# What a binder needs on an OmpR/PhoB-type domain

The target is an OmpR/PhoB-type domain-containing protein from Sulfitobacter, possibly shown here as one domain of a longer chain. Domains of this family typically bind DNA.

Target sequence: MRALPATEESWDVEAYIALRAGLTTSEAQIMRVLFAHDGKIVTRDALSLAVECRPWRYGDRKFDVHVAKIRKKFAQTFASGISVKTIRSSGYMLTTEALGTFNEI

The site combines helix and loop surfaces. Target helices supply V13, Y16, I17, R20, F35, F78 and F102. Loops supply W11, D38, the stretch A79 to I82, and the stretch T96 to T101, with I105 at the chain's end. It is largely greasy, with charged R20, D38 and E14 at its margins.

The binder is a 76-residue minibinder made of helices.

Starting design: QIVVDLILLFLLIMIKRIPKLDEKERKREVRETVEILDEISGSPKKAIEFAENFAEKYGINPEKYKKIIERIKELQ

A model of the two together, with the target as the first chain:
């Protein structure tokens, strides 16, 4: 009988959150960028540069659609413990405020 | 069930933010946490006990993690 090898590369925090919430590859890429900015606002242009290596094109709603799906999947898995806020005219930000702040750990 | 998922989320975020862990140690803690919570089979009581022991291991202020646990219970 063969056992599949375990890989430690799959055990980072962001990968497991994405796995648990059932995020697609595109959704997980966006979530990783938001997570790296630790609750700061990320513009659509910054997301496009990070994910697609190109500036955001005005009127492109792709990130709005992806963020809506991430928000729904996070609500289904983690309730309001983690979410993505859309900051009108600015971009998006990850929030875990419902769990409180971890800055004082 | 939602409590266990929220405890997992709390533990994963805590692992990311403990400053004395290097990247190899963080990955080990993630793996061990995921494995233990899987073995607990969705018991909120056992998940809370594991989170309390984890917080004690890393010297997290009991008053602060207790407030977080209370918030988790309120979110369901």
């Amino acid at each position: 009988m063969r056992a599949l090898p375990a890989t430690e590369e799959s055990w980072d925090v962001e990968a497991y959150i994405a796995l648990r919430a059932g995020l697609t590859t595109s959704e997980a890429q966006i979530m990783r960028v938001l997570f790296a900015h630790d609750g700061k606002i990320v513009t659509r242009d910054a997301l496009s540069l990070a994910v697609e290596c190109r500036p955001w094109r005005y009127g492109d709603r792709k990130f709005d659609v992806h963020v809506a799906k991430i928000r729904k999947k996070f609500a289904q898995t983690f309730a309001s413990g983690i979410s993505v806020k859309t900051i009108r005219s600015s971009g998006y930000m990850l929030t875990t405020e419902a769990l409180g702040t971890f800055n004082e750990i | 069930q939602i409590v266990v998922d929220l405890i997992l989320l709390f533990l994963l975020i805590m692992i990311k933010r403990i400053p004395k862990l290097d990247e190899k140690e963080r990955k080990r803690e993630v793996r061990e946490t995921v494995e233990i919570l899987d073995e607990i089979s969705g018991s909120p009581k056992k998940a809370i006990e594991f989170a309390e022991n984890f917080a004690e291991k890393y010297g997290i202020n009991p008053e602060k993690y207790k407030k977080i646990i209370e918030r988790i219970k309120e979110l369901q």

Its helix 1 lies along the greasy centre, helix 2 reaches W11 and Y16, and helix 4 covers A98 and L99. Every structure here is computed, and each replacement's effect is inferred from how a structure prediction model rates the interface; nothing has been measured. Each mutant below is built from the best design so far and compared with it.

## V30W + R71S + L75M

Q: Binder V30, on helix 2, packs on target W11. On helix 4, R71 packs on A98 and L99, and L75 on S80 and A98. What happens in the V30W + R71S + L75M mutant?

A: Computed binding goes down sharply, and the best design so far stays as it was. The model no longer places the binder confidently, so there are no new contacts to read. One possible factor is that serine is too small and polar to replace R71's packing, but the three replacements cannot be separated.

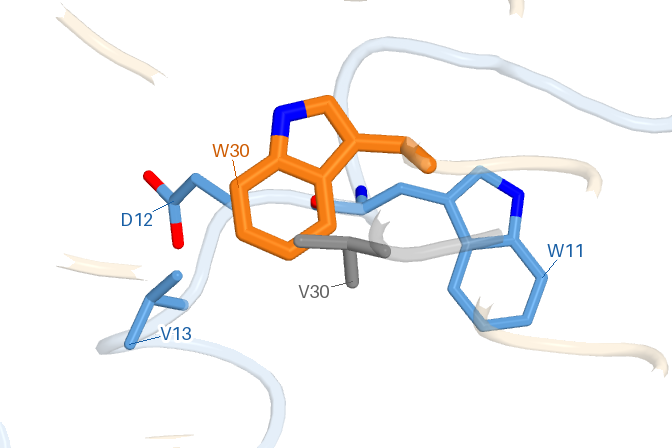
Close-up of V30W laid onto the earlier design's pose, with the old side chain in gray, the new one in orange and target residues W11, D12 and V13 in blue. Dashes in these pictures mark polar contacts in a single prediction; some don't hold up in repeat predictions, and the text doesn't count them.

## L8V + L12V + I13V

Q: Three helix 1 residues are shortened together. L8 packs on target R20, L12 on V13, and I13 on T96 and F102. How does the L8V + L12V + I13V mutant fare?

A: Computed binding goes down by a large margin, and none of the three is kept. The predicted pose is too uncertain to give reliable contacts. Valine is greasy but smaller, so the likely cost is lost contact area along the helix that covers the site's centre.

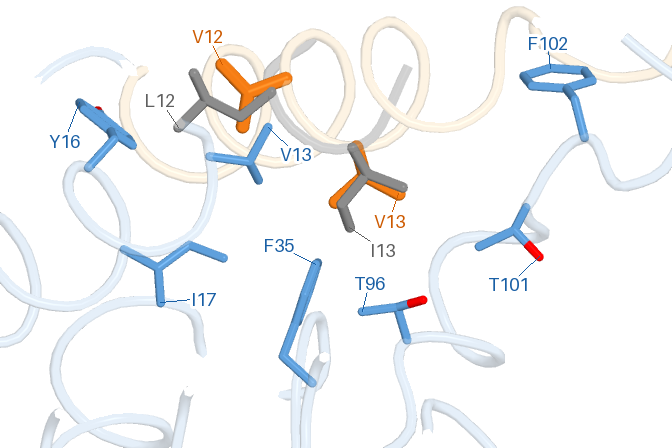
Close-up of L12V and I13V beside target V13, Y16, I17, F35, T96, T101 and F102.

## R17V + R31W + K64H

Q: R17, on helix 1, forms a salt bridge with target D38 and packs on F102. R31, on helix 2, packs on W11, while K64, on helix 4, only grazes E104. What does the R17V + R31W + K64H mutant do?

A: It loses heavily: computed binding goes far down, no trustworthy placement remains, and the best design so far is unchanged. Valine has no charge with which to answer D38, which may matter here, though the other two replacements could share the blame.

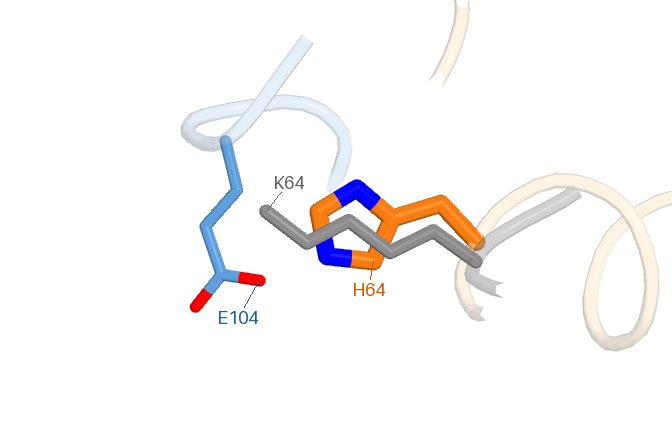
Close-up of K64H laid onto the earlier design's pose, with target E104.

## D5N + I13L

Q: On helix 1, D5 forms a salt bridge with target R20 and packs on F78, while I13 packs on T96 and F102. What if they become D5N + I13L?

A: Computed binding goes up, and both replacements carry forward. N5 hydrogen-bonds to R20 and to the backbone of T77, and packs on T77 and F78. L13 keeps its old contacts and adds F35. Binder D38 now forms a salt bridge with R20, so that charge is still answered. The gain belongs to the pair, since neither was tried alone.

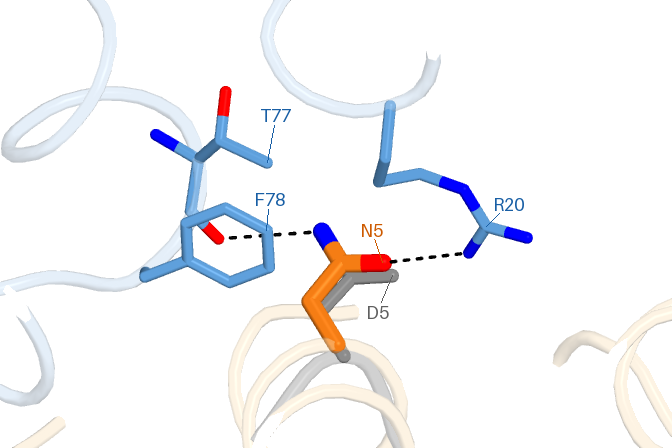
Close-up of D5N with target R20, T77 and F78.

## K27I + R31I + R71Y

Q: On helix 2, K27 packs on target W11 and R31 has no lasting contact. On helix 4, R71 packs on A98 and L99 and hydrogen-bonds to the backbone of A98. What follows from K27I + R31I + R71Y?

A: Computed binding goes down, so the three are dropped. I27 and I31 both pack on W11, and I27 also reaches E8. Y71, however, swaps its old contacts for a hydrogen bond to S80, while I72 loses L99 and L75 loses A98. The weakened packing around A98 and L99 may outweigh the gains near W11.

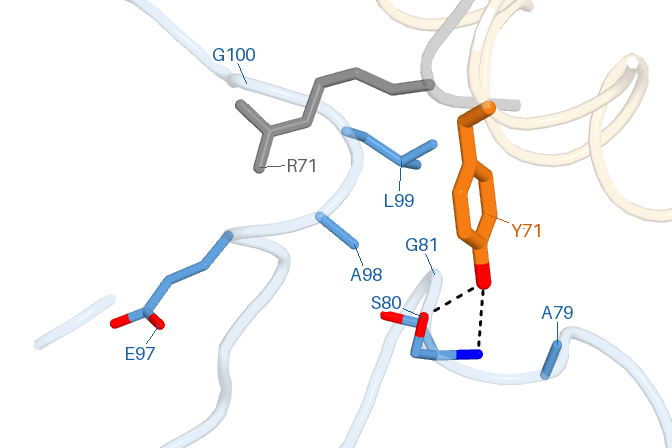
Close-up of R71Y with target A79, S80, G81, E97, A98, L99 and G100.

## F10L + L13S + M14L

Q: These helix 1 neighbors face the greasy centre: F10 packs on target F102, L13 on F35, T96 and F102, and M14 on F102 and I105. How does the F10L + L13S + M14L mutant do?

A: Computed binding goes down steeply, the pose becomes unreliable, and nothing is kept. The plainest suspect is L13S, which puts a small polar side chain among greasy residues, although the mutant does not isolate it.

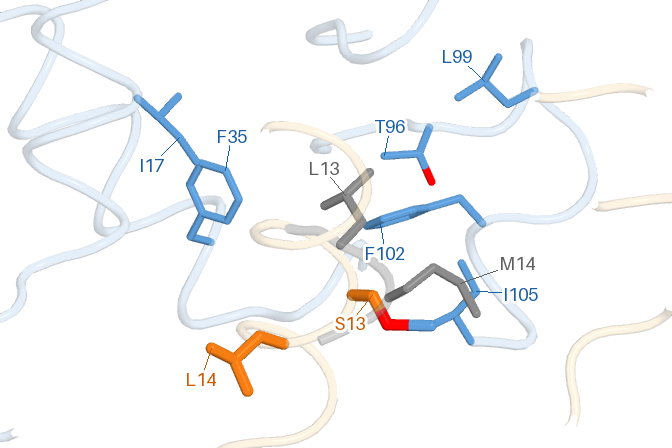
Close-up of L13S and M14L with target I17, F35, T96, L99, F102 and I105.

## L9F + K27R + L75A

Q: L9, on helix 1, packs on target I17, F78, G81, I82 and L99. K27, on helix 2, packs on W11, and L75, on helix 4, packs on A98. What does L9F + K27R + L75A change?

A: Computed binding goes down, and the best design so far stands. F9 keeps I17 and I82 and gains F35 and T96, but gives up F78, G81 and L99. R27 moves from W11 to E8, and A75 is left without lasting contact. F10 and M14 also lose F102. A larger ring at position 9 seems to rearrange the packing rather than add to it.

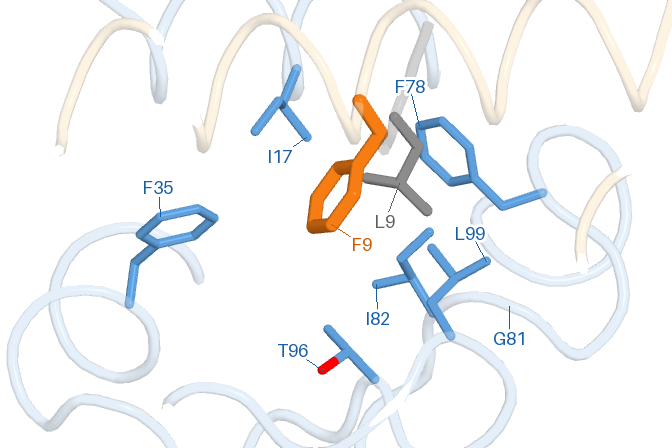
Close-up of L9F with target I17, F35, F78, G81, I82, T96 and L99.

## N5H + L12F

Q: On helix 1, N5 hydrogen-bonds to target R20 and to the backbone of T77, and L12 packs on V13. What is the result of N5H + L12F?

A: Computed binding goes far down, and neither is kept. F12 packs on F35, I82, T96, L99 and F102, a wealth of new contact, yet H5 loses both hydrogen bonds and only skims its surroundings. F10 and M14 lose F102 as well. The bulky ring probably displaces neighbors that already fit, so more contact at one position is no guarantee of a better interface.

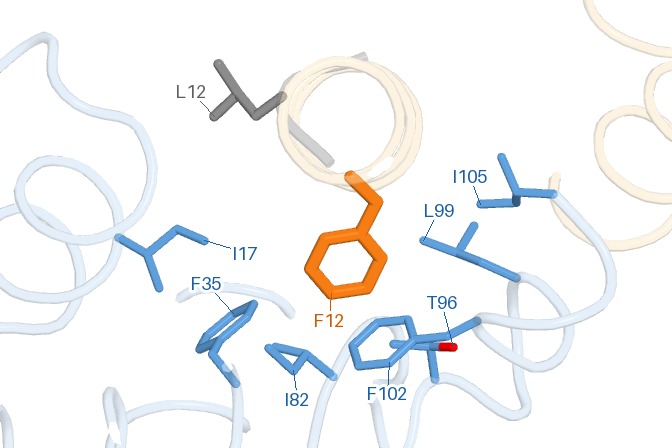
Close-up of L12F, the old binder laid onto the new pose, with target I17, F35, I82, T96, L99, F102 and I105.

## L6I + R71M

Q: L6, on helix 1, packs on target F78. R71, on helix 4, packs on A98 and L99 and hydrogen-bonds to the backbone of A98. Does L6I + R71M matter?

A: Computed binding stays about level, so the mutant is not adopted. I6 still packs on F78, and M71 still packs on A98 and L99 without the hydrogen bond. I2 gains A79, while M14, I72 and L75 each lose a contact. Similar greasy side chains appear to be tolerated here.

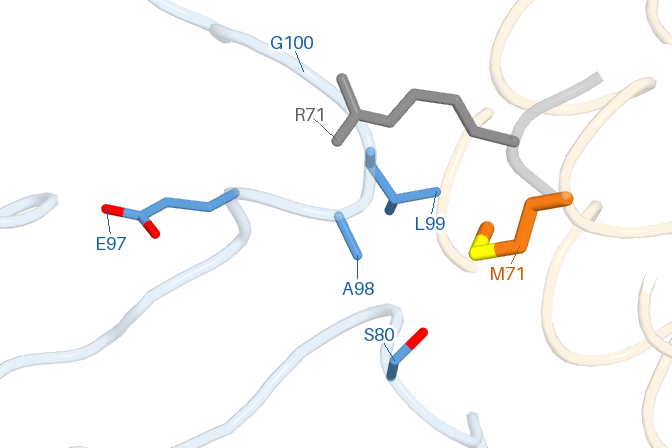
Close-up of R71M with target S80, E97, A98, L99 and G100.

## I2M + K64I + L75Y

Q: I2, at the start of helix 1, only brushes target Q76, T77 and A79. On helix 4, K64 hydrogen-bonds to the backbone of E104, and L75 packs on A98. What does I2M + K64I + L75Y bring?

A: Computed binding goes up, and all three carry forward. M2 packs firmly on T77, F78 and A79. I64 packs on E104, and Y75 packs on A79 and hydrogen-bonds to S80. The cost is N5's hydrogen bond to R20. Longer, flexible methionine plausibly covers more of the F78 edge, but the credit is shared.

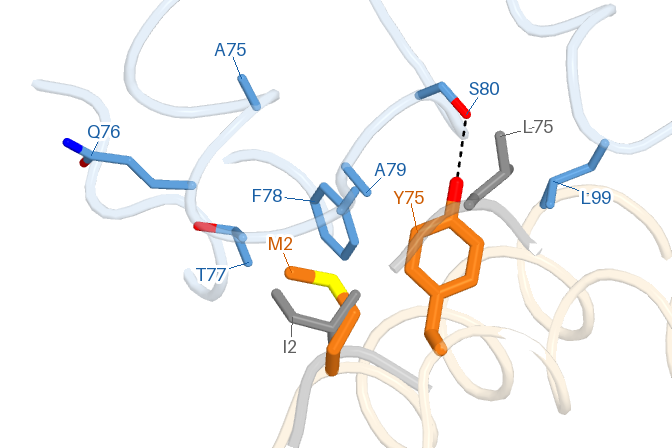
Close-up of I2M and L75Y with target A75, Q76, T77, F78, A79, S80 and L99.

## L6N + M14Y + I68M

Q: On helix 1, L6 packs on target F78, and M14 on F102 and I105. On helix 4, I68 packs on L99 and F102. What becomes of the L6N + M14Y + I68M mutant?

A: Computed binding goes down greatly, and the best design so far is untouched. N6 gains hydrogen bonds to S80 and to the backbones of F78 and S80, but loses its packing on F78, as does M2. Y14 shifts to L99, and M68 has no lasting contact. New hydrogen bonds apparently do not repay the lost greasy contact.

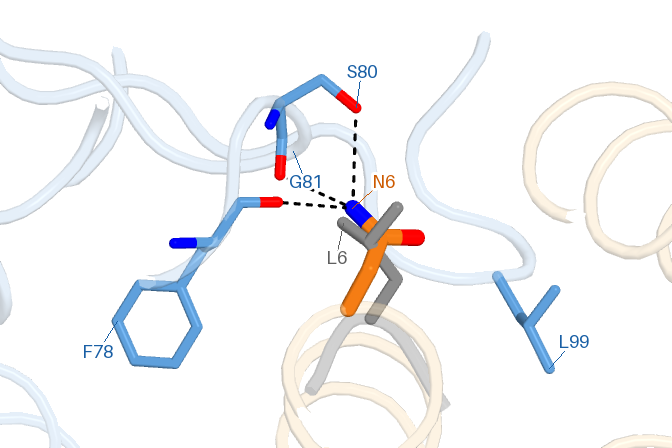
Close-up of L6N with target F78, S80, G81 and L99.

## I18N + V34Y + R71F

Q: I18, in a loop, has no lasting target contact. V34, on helix 2, packs on target Y16, and R71, on helix 4, packs on L99 and hydrogen-bonds to the backbone of A98. How does I18N + V34Y + R71F turn out?

A: Computed binding goes up, and all three are kept. Y34 holds Y16 and adds L19 and R20, while F71 packs on G81, A98 and L99. N5 regains its hydrogen bond to R20. N18 still touches nothing, so contacts say nothing about its part. The larger aromatic side chains likely help by covering more surface.

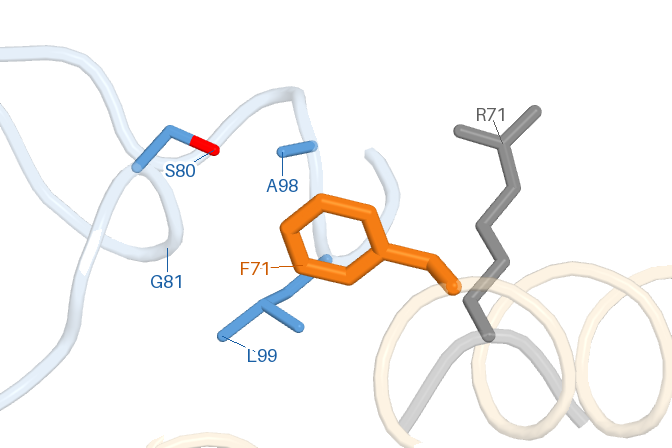
Close-up of R71F with target S80, G81, A98 and L99.

## R17D + Y34D + I64Y

Q: R17, on helix 1, now has a salt bridge with target D38 and hydrogen bonds to T96 and the backbone of G100. Y34, on helix 2, packs on Y16, L19 and R20, and I64, on helix 4, grazes E104 and I105. What if they become R17D + Y34D + I64Y?

A: Computed binding goes down severely, and none is adopted. D17 keeps only F102, and D34 loses L19 and R20 despite a hydrogen bond to Y16. Y64 gains G100, I105 and a hydrogen bond to the backbone of L99. Reversing the charge at position 17 near an acidic residue is a likely problem.

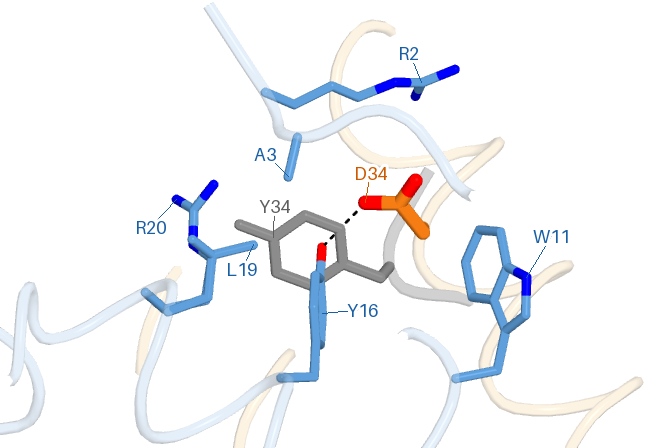
Close-up of Y34D with target R2, A3, W11, Y16, L19 and R20.

## L12H + R17K + R31Y

Q: On helix 1, L12 packs on target V13 and R17 pairs with D38. R31, on helix 2, skims E9 and Y16. Can L12H + R17K + R31Y do as well?

A: No, computed binding goes far down, and the best design so far remains. K17 keeps the salt bridge and F102 but loses the hydrogen bonds to T96 and the backbone of G100. H12 packs on V13 and Y16, and Y31 on E8. Positive charge alone may not be enough at position 17, and histidine is a more polar fit beside V13.

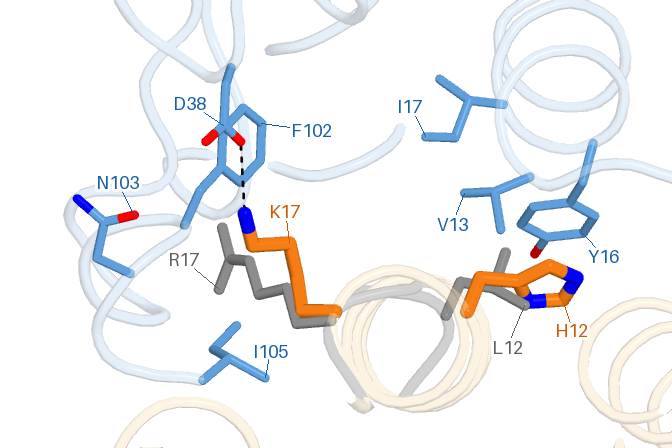
Close-up of L12H and R17K with target V13, Y16, I17, D38, F102, N103 and I105.

## L12V + F71Y

Q: L12, on helix 1, packs on target V13, and F71, on helix 4, packs on G81, A98 and L99. What is the effect of L12V + F71Y?

A: Computed binding goes down, and both are set aside. V12 keeps V13 and adds I17. Y71 keeps A98 and L99 and hydrogen-bonds to S80 and the backbone of G81. On paper little is lost, so the contacts do not explain the drop.

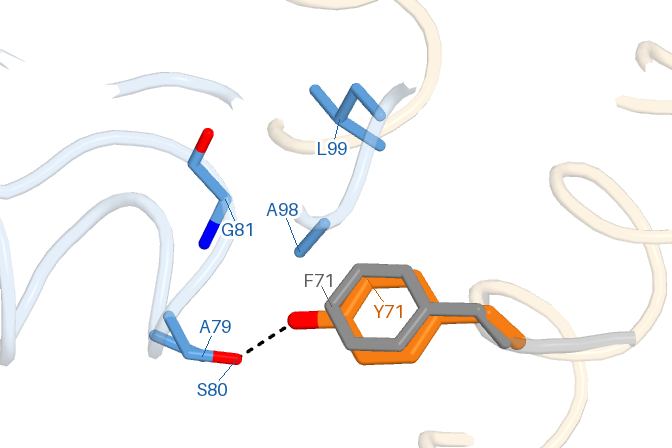
Close-up of F71Y with target A79, S80, G81, A98 and L99.

## R17V + Y34V + I64W

Q: R17 pairs with target D38 from helix 1, Y34 packs on Y16, L19 and R20 from helix 2, and I64 grazes E104 and I105 from helix 4. Where does R17V + Y34V + I64W lead?

A: Computed binding goes down, and nothing carries forward. V17 packs only on I105, losing the salt bridge, both hydrogen bonds and F102. V34 retains just Y16. W64 packs on G100, E104 and I105, but this does not make up the difference. Leaving D38 without its charged partner is a probable cost.

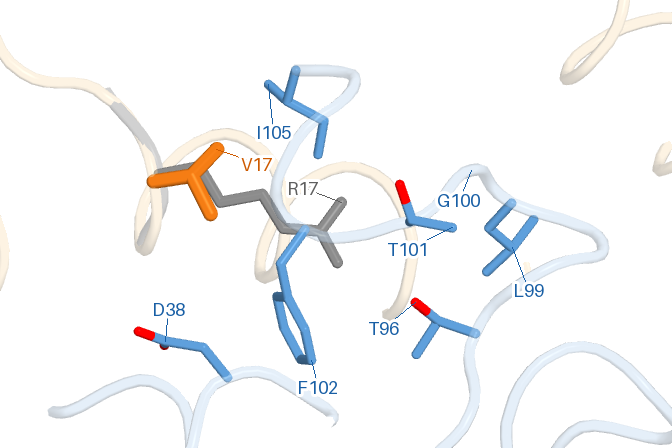
Close-up of R17V with target D38, T96, L99, G100, T101, F102 and I105.

## F10H + I64N

Q: F10, on helix 1, packs on target L99, and I64, on helix 4, lightly touches E104 and I105. What does the F10H + I64N mutant show?

A: Computed binding goes down by a wide margin, leaving the best design so far in place. H10 has no lasting contact, and N64 only grazes E104. R17 loses its hydrogen bond to the backbone of G100, and I72 loses L99. A more polar ring at position 10 seems poorly suited to greasy L99.

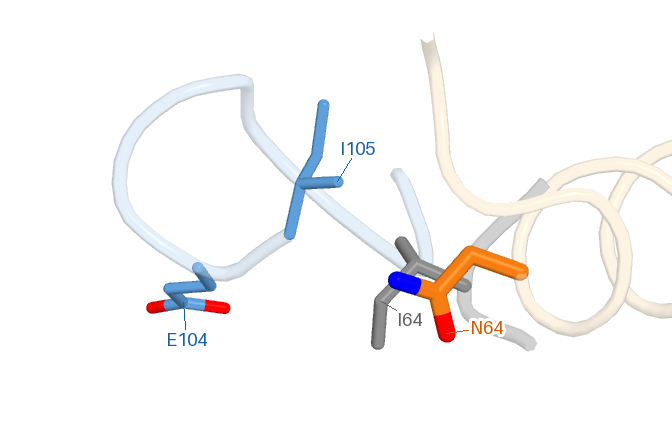
Close-up of I64N with target E104 and I105.

## M14F + I72T

Q: M14, on helix 1, packs on target I105, and I72, on helix 4, packs on L99. Does M14F + I72T hold these contacts?

A: It holds neither, and computed binding goes down; both replacements are dropped. F10 also loses L99, and R17 its hydrogen bond to the backbone of G100. K27 gains one to the backbone of E9. Threonine is smaller and more polar than isoleucine, which may explain the lost grip on L99.

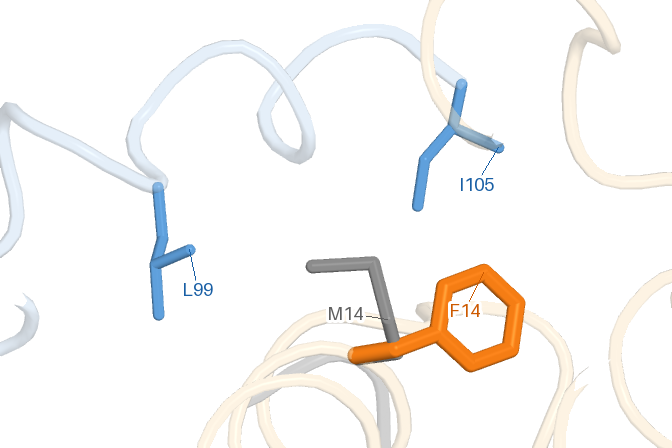
Close-up of M14F with target L99 and I105.

## L13N + I68E

Q: L13, on helix 1, packs on target F35, T96 and L99, and I68, on helix 4, packs on L99. What happens with L13N + I68E?

A: Computed binding goes far down, and neither is accepted. N13 merely grazes its former partners, while E68 still packs on L99. I72 loses L99, and R17 its hydrogen bond to the backbone of G100. Placing polar and charged groups in a greasy area is the likely fault.

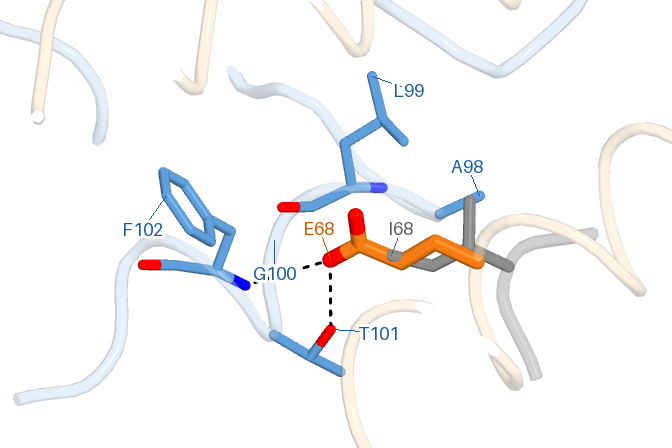
Close-up of I68E with target A98, L99, G100, T101 and F102.

## The overall best

The best design overall is the one that carries D5N + I13L, I2M + K64I + L75Y and I18N + V34Y + R71F. Its computed binding is far above the start's, and its predicted interface is confident.

Final design: QMVVNLILLFLLLMIKRNPKLDEKERKREVRETYEILDEISGSPKKAIEFAENFAEKYGINPEIYKKIIEFIKEYQ

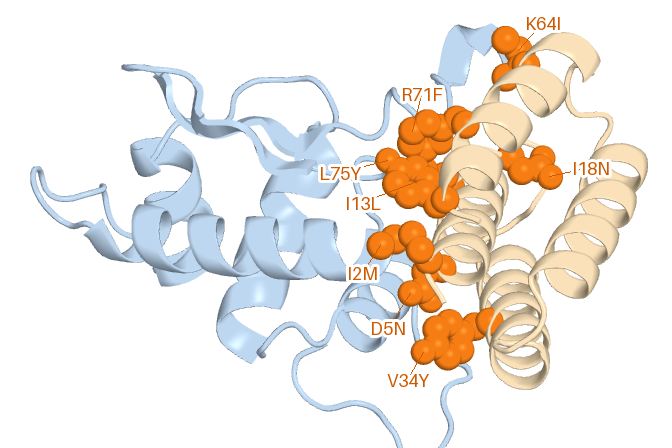
The whole final complex, with the target in pale blue, the binder in pale orange and the side chains that differ from the start as orange spheres.

## What this target wants from a binder

The predictions favor a greasy helix 1 over the target's centre. Binder L9 and L13 cover I17, F35, F78 and L99, with L12 on V13 and F10 on L99. Leucine is the side chain to keep at 9, 12 and 13: every mutant that moved away from it there did worse, though always alongside other replacements. Polar side chains at 6, 10 and 13 also appear only in mutants that fell far.

At the edges, specific polar contacts seem useful. Asparagine at 5 suits R20 and the backbone of T77, and arginine at 17 suits D38, T96 and the backbone of G100. Valine, aspartate and lysine at 17 all came with losses.

On the flanks, tyrosine at 34 reaches Y16, L19 and R20, and methionine at 2 covers F78. Position 71, against A98 and L99, favors a greasy side chain: phenylalanine came with a gain and methionine with no change, while tyrosine came with losses twice. I68 and I72 are best left greasy beside L99. At 75, tyrosine did well where alanine lost its hold.

What to avoid is trading greasy contact for polar groups in the centre, or forcing larger rings into positions 9 and 12. Most replacements were tested in company, so these are leanings of the predictions, and whether any of these designs really binds is unknown.